User: The target is a DUF1659 domain-containing protein from Bacillaceae.

Target sequence: MMANGVLYSSTLKLSFDTGMNEKGEAVLKRKSYANIKTQSAADELFSAAKLIASLQVYPLQEVVREDAASLHE

Starting nanobody, numbered sequentially: QVQLVESGGGLVQAGGSLRLSCAASGSIFRIIGEGWYRQAPGKERELVAAIRSGGTIKYADSVKGRFTISRDNAKNTVYLQMNSLKPEDTAVYYCNFQARLRGRPPDDQDSYWGKGTPVTVSS

Advisor: Every structure and binding outcome here is computed from a model of the interface, not measured.

User: Suppose the binder carries R52F, S53R and Q98D. Does it bind more poorly?

Advisor: Yes, it is predicted to. In the starting template, CDR2's R52 forms a salt bridge with target D17, S53 hydrogen-bonds to target Q61, and CDR3's Q98 to the target's A26 backbone. Phenylalanine cannot pair with D17, which may contribute, but the variant has no reliable pose to check.

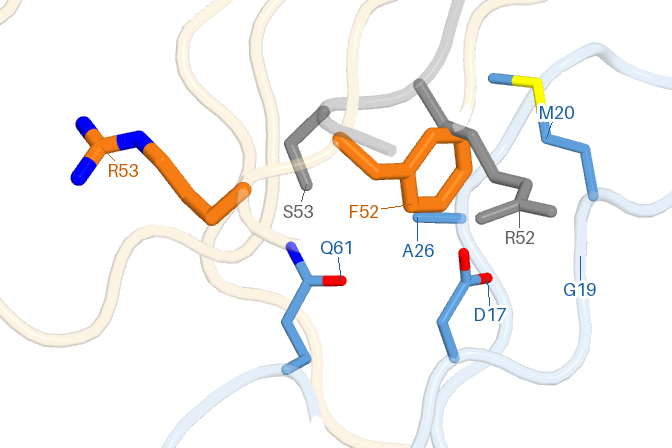
R52F and S53R near target D17, M20 and Q61, with old side chains gray, new ones orange and target residues blue. In every panel, a dashed line is a polar contact in that particular model; only those that persist from model to model count as bonds in the text.

User: Should F29L with S53R bind worse than the template?

Advisor: No, the prediction is about the same. CDR1's F29 only grazes target E62, and leucine makes no consistent contact. R53 gives up serine's hydrogen bond and merely brushes target Q61, so that bond seems dispensable.

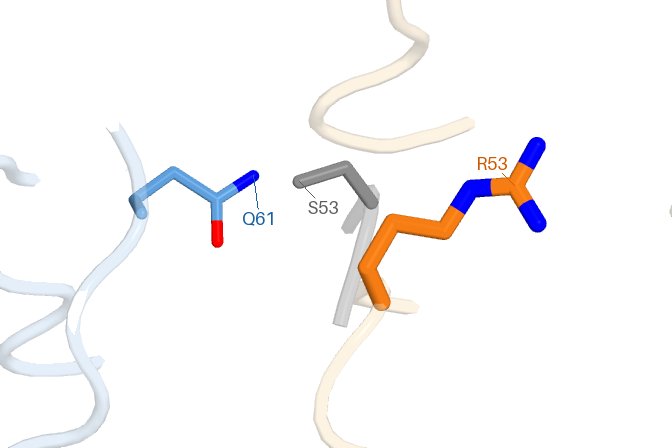
S53R beside target Q61.

User: What do G54R and P106S do to binding?

Advisor: They leave predicted binding about unchanged. Where glycine makes no lasting contact, R54 forms a salt bridge with target D17. In CDR3, S106 stays against target V64 but trades proline's backbone hydrogen bond to target R30 for bonds to target E66. The new contacts bring no net gain.

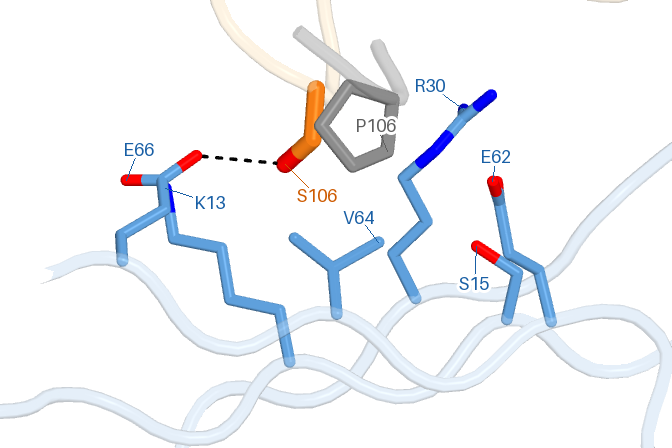
P106S near target R30, V64 and E66.

User: With I57L and R100Y, is this a poorer binder?

Advisor: Yes, a poorer one in the model. CDR2's I57 hardly reaches target M20, while CDR3's R100 forms a salt bridge with target E62. Tyrosine removes that charge pair, but the pose is too uncertain to assign blame.

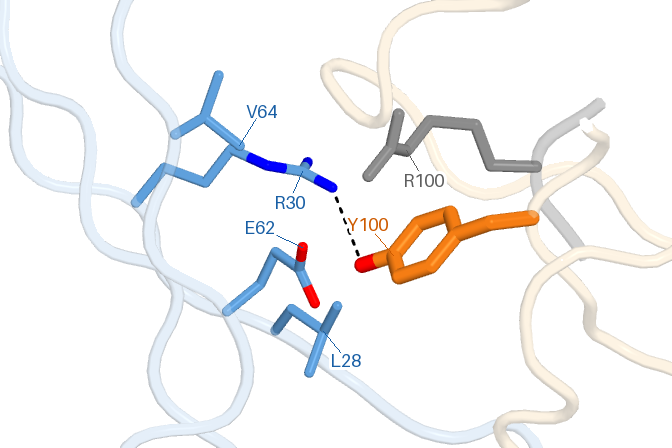
R100Y near target L28, R30, E62 and V64.

User: Should R100Y paired with G54R fall below the template?

Advisor: No, it is expected to bind about as well. Y100 replaces the salt bridge by lying against target E62 and hydrogen-bonding to target R30. R54 again pairs with target D17, and binder D107 gains a salt bridge with target K13. Binder R100 is therefore replaceable in this setting, perhaps because other charge pairs compensate.

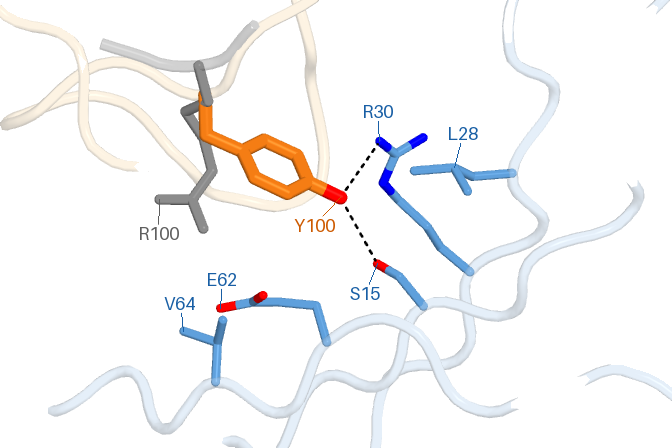
R100Y among target S15, R30, E62 and V64.

User: Explain the effect of I32D with Q109R.

Advisor: They enhance predicted binding, and this variant becomes the template. CDR1's I32 rests on target L28, whereas D32 hydrogen-bonds to target Q61, whose amide is a natural partner for a carboxylate. CDR3's R109 loses glutamine's hydrogen bond to target R30, but neighboring binder D108 gains a salt bridge there. Binder R52 also bonds to Q61. Better polar pairing may explain the gain, though neither mutation is tested alone.

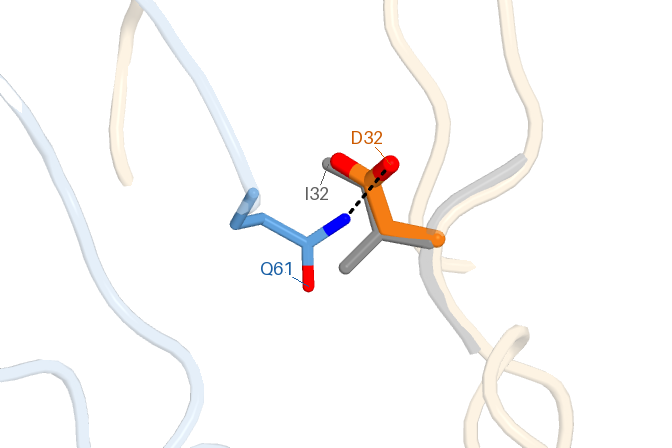
I32D beside target Q61, with the old binder laid onto the new pose.

User: Suppose that template takes T56S and Q98V. Does binding suffer?

Advisor: Yes, it is predicted to be far worse. CDR2's T56 lies against target M20, and Q98 now only skims target G24, E25 and A26. Serine drops a methyl group and valine cannot offer side-chain hydrogen bonds, but no dependable pose emerges, and these modest contacts do not explain so large a loss.

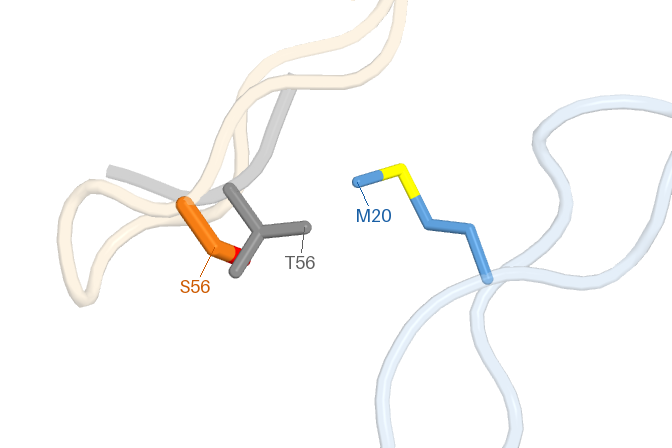
T56S beside target M20.

User: Should A50R, S53P and D108S bind worse than the template?

Advisor: Yes, worse by prediction. Binder A50 sits just within reach of target M20 and G24, S53 grazes target Q61, and D108 pairs with target R30. Arginine might crowd the interface, proline might strain CDR2, and serine removes a charge pair. The model cannot place this variant well enough to choose among these.

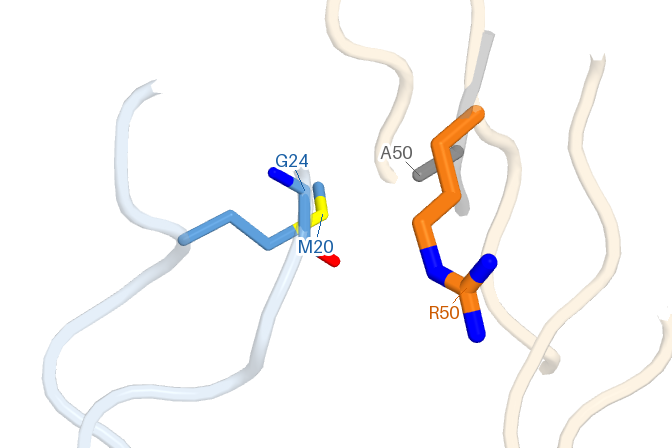
A50R near target M20 and G24.

User: How do D32Y and S53G affect binding?

Advisor: They impair it in the model. Tyrosine replaces the carboxylate bonded to target Q61, while glycine removes a side chain that scarcely meets Q61 and may loosen CDR2. Without a trustworthy pose, the cause stays open.

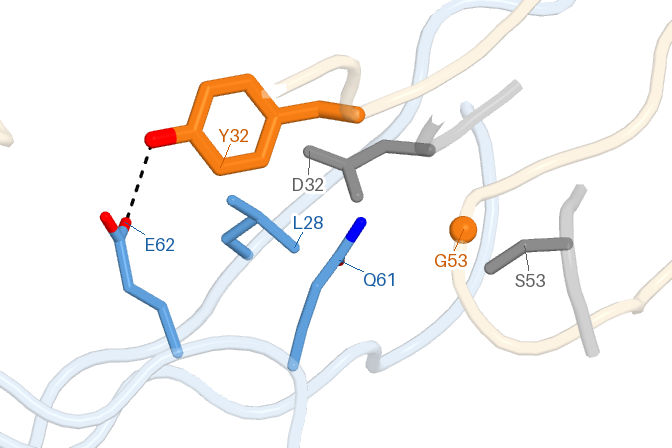
D32Y and S53G near target L28, Q61 and E62.

User: Would R30Y with A50S make a poorer binder?

Advisor: Yes, a much poorer one is predicted. The binder's R30, in CDR1, forms a salt bridge with target E62 that tyrosine cannot keep. Serine adds a hydroxyl near target M20 and G24, where space may be limited. The pose is unresolved, so either could be responsible.

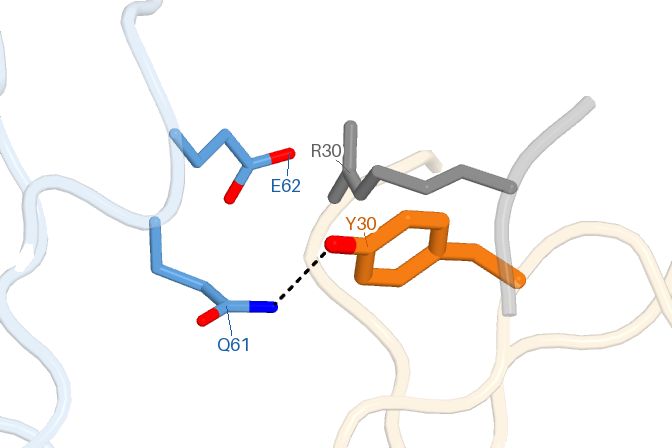
Binder R30Y near target Q61 and E62.

User: Should D32Y, R52N and I57T rank below the template?

Advisor: No, predicted binding is about the same. Y32 loses aspartate's bond to target Q61 but lies against target L28 and Q61 and hydrogen-bonds to E62. N52 exchanges the salt bridge with target D17 for a hydrogen bond, and T57, like isoleucine, only brushes target M20. Tyrosine can thus fit at 32, and a neutral donor appears able to serve D17.

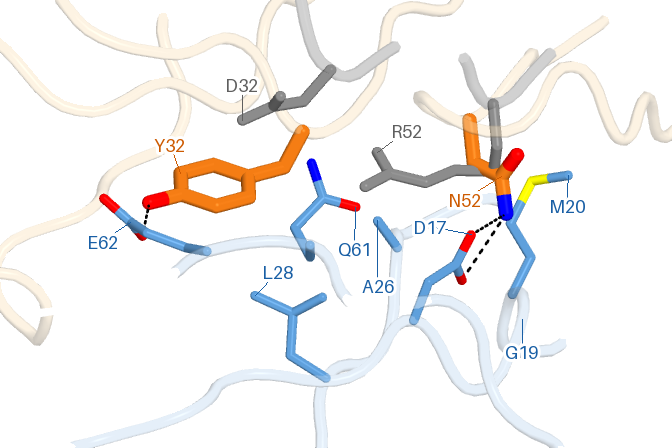
R52N and D32Y near target D17, M20, L28, Q61 and E62.

User: What do A50G and T56N do?

Advisor: They improve predicted binding, giving the next template. G50 loses alanine's faint contact with target G24. N56 rests against target G19, where threonine meets M20, and binder R52 regains close packing with target D17. Removing the methyl at 50 may let CDR2 settle against this stretch, but the two mutations share the credit.

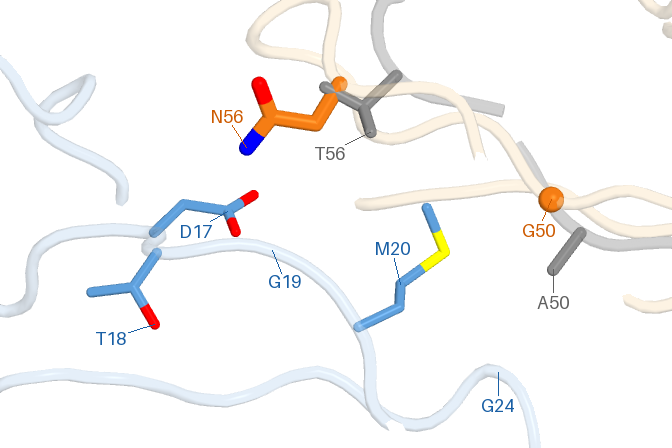
T56N and A50G near target D17, G19, M20 and G24.

User: Suppose R30I and G50A go in next. Is binding weaker?

Advisor: Yes, far weaker in the prediction. Binder I30 loses the salt bridge to target E62 and finds no stable partner, while A50 brushes target G24 again. Binder N56 loses its packing on target G19, and K58 on target N21. The restored methyl may disturb CDR2, though the lost charge pair could also matter.

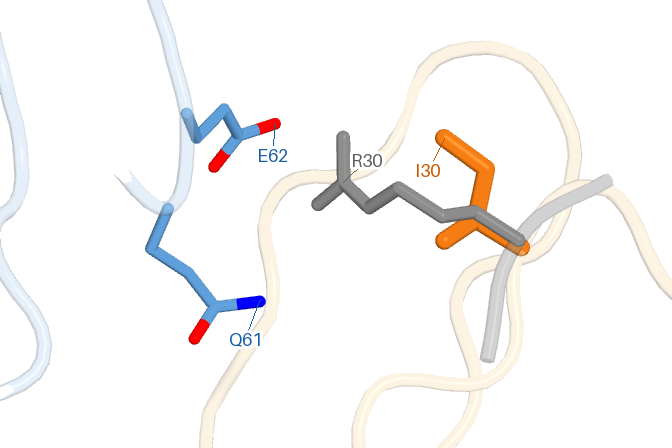
Binder R30I near target Q61 and E62.

User: Should R52T with S53Y bind worse than the template?

Advisor: No, about equally in the model. T52 replaces arginine's salt bridge to target D17 with a hydrogen bond and gives up its bond to target Q61. Y53 lies against Q61, where serine has no steady contact. The binder's G54 backbone and N56 also bond to D17, so several neutral donors seem to stand in for one charge.

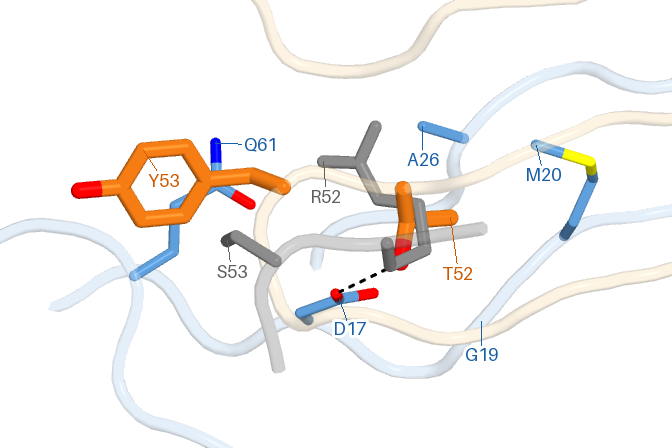
R52T and S53Y near target D17, G19, M20 and Q61.

User: Explain what R30P, G54Y and I57V do.

Advisor: They reduce predicted binding. Binder P30 loses the salt bridge to target E62 with nothing in return. Y54 spreads over target D17, P59 and Q61, where glycine only skims P59, but binder R52 loses its bond to Q61. V57 stays marginal at target M20. The added aromatic contact apparently cannot offset the losses.

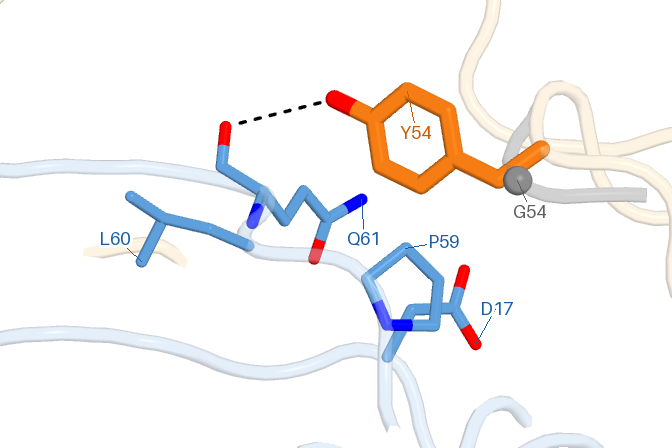
G54Y near target D17, P59 and Q61.

User: With G50A and S53Y, does the binder become poorer?

Advisor: Yes, it is expected to. A50 presses on target M20 and G24, where glycine hardly touches M20, and Y53 again reaches target Q61. The pose shifts, and binder R52 loses its bond to Q61. Since Y53 is tolerated alongside T52, the methyl at 50 is a plausible culprit, though Y53 might also suit R52 less well.

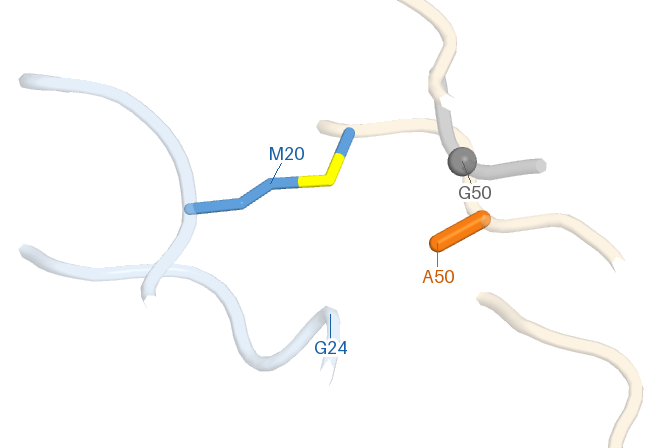
G50A beside target M20 and G24.

User: Should R30I, R52T and S53Y together bind worse than the template?

Advisor: No, they are predicted to bind better, and all are kept. Binder I30 trades the salt bridge with target E62 for packing against target Q61, alongside Y53. T52 and the G54 backbone hydrogen-bond to target D17, and binder Q98 bonds to the target's A26 backbone. R52T with S53Y alone is neutral, so R30I supplies the gain in this background. Its earlier loss comes with A50, R52 and S53, suggesting that isoleucine needs the right neighbors to find a contact.

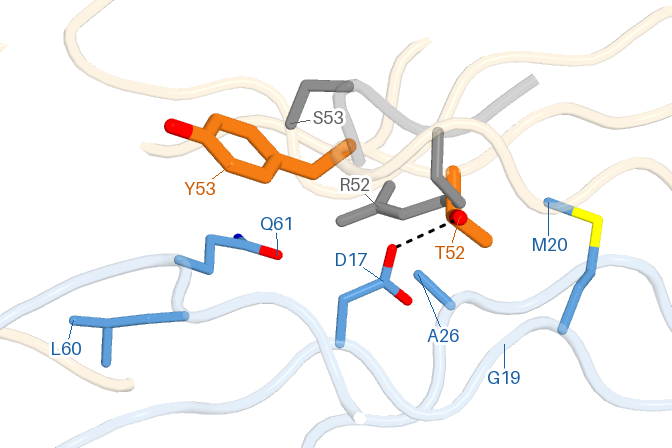
R52T and S53Y near target D17, G19, M20 and Q61.

User: Which design is best overall?

Advisor: This last one, carrying R30I, I32D, A50G, R52T, S53Y, T56N and Q109R. It is predicted to bind far better than the start, with moderate confidence in its interface.

Final sequence: QVQLVESGGGLVQAGGSLRLSCAASGSIFIIDGEGWYRQAPGKERELVAGITYGGNIKYADSVKGRFTISRDNAKNTVYLQMNSLKPEDTAVYYCNFQARLRGRPPDDRDSYWGKGTPVTVSS

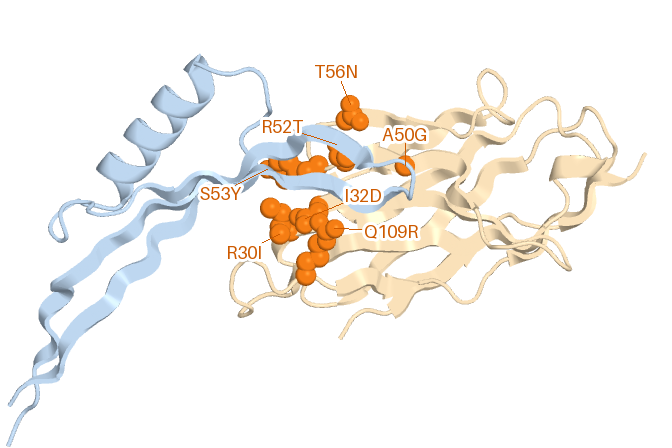
The final complex, target pale blue and binder pale orange, with side chains that differ from the start as orange spheres.

User: What does this target want from a binder?

Advisor: The predictions favor surrounding target Q61 with a hydrogen-bond acceptor at binder position 32 and packing side chains at 30 and 53, here aspartate, isoleucine and tyrosine. Target D17 takes hydrogen-bond donors, which need not be charged: T52 and the G54 backbone serve. Along target G19 to G24, the best design uses glycine at 50, N56, K58 and framework Y37 and L47. In CDR3, it has Q98 and R109 bonding to the target backbone, P106 against target V64, and opposite charges at R100 for target E62 and D107 for target R30.

The predictions argue against enlarging G50, replacing Q98, or removing the binder's R30 without a substitute contact. Those warnings all come from combined mutations, so they are tendencies that may change with the neighboring residues.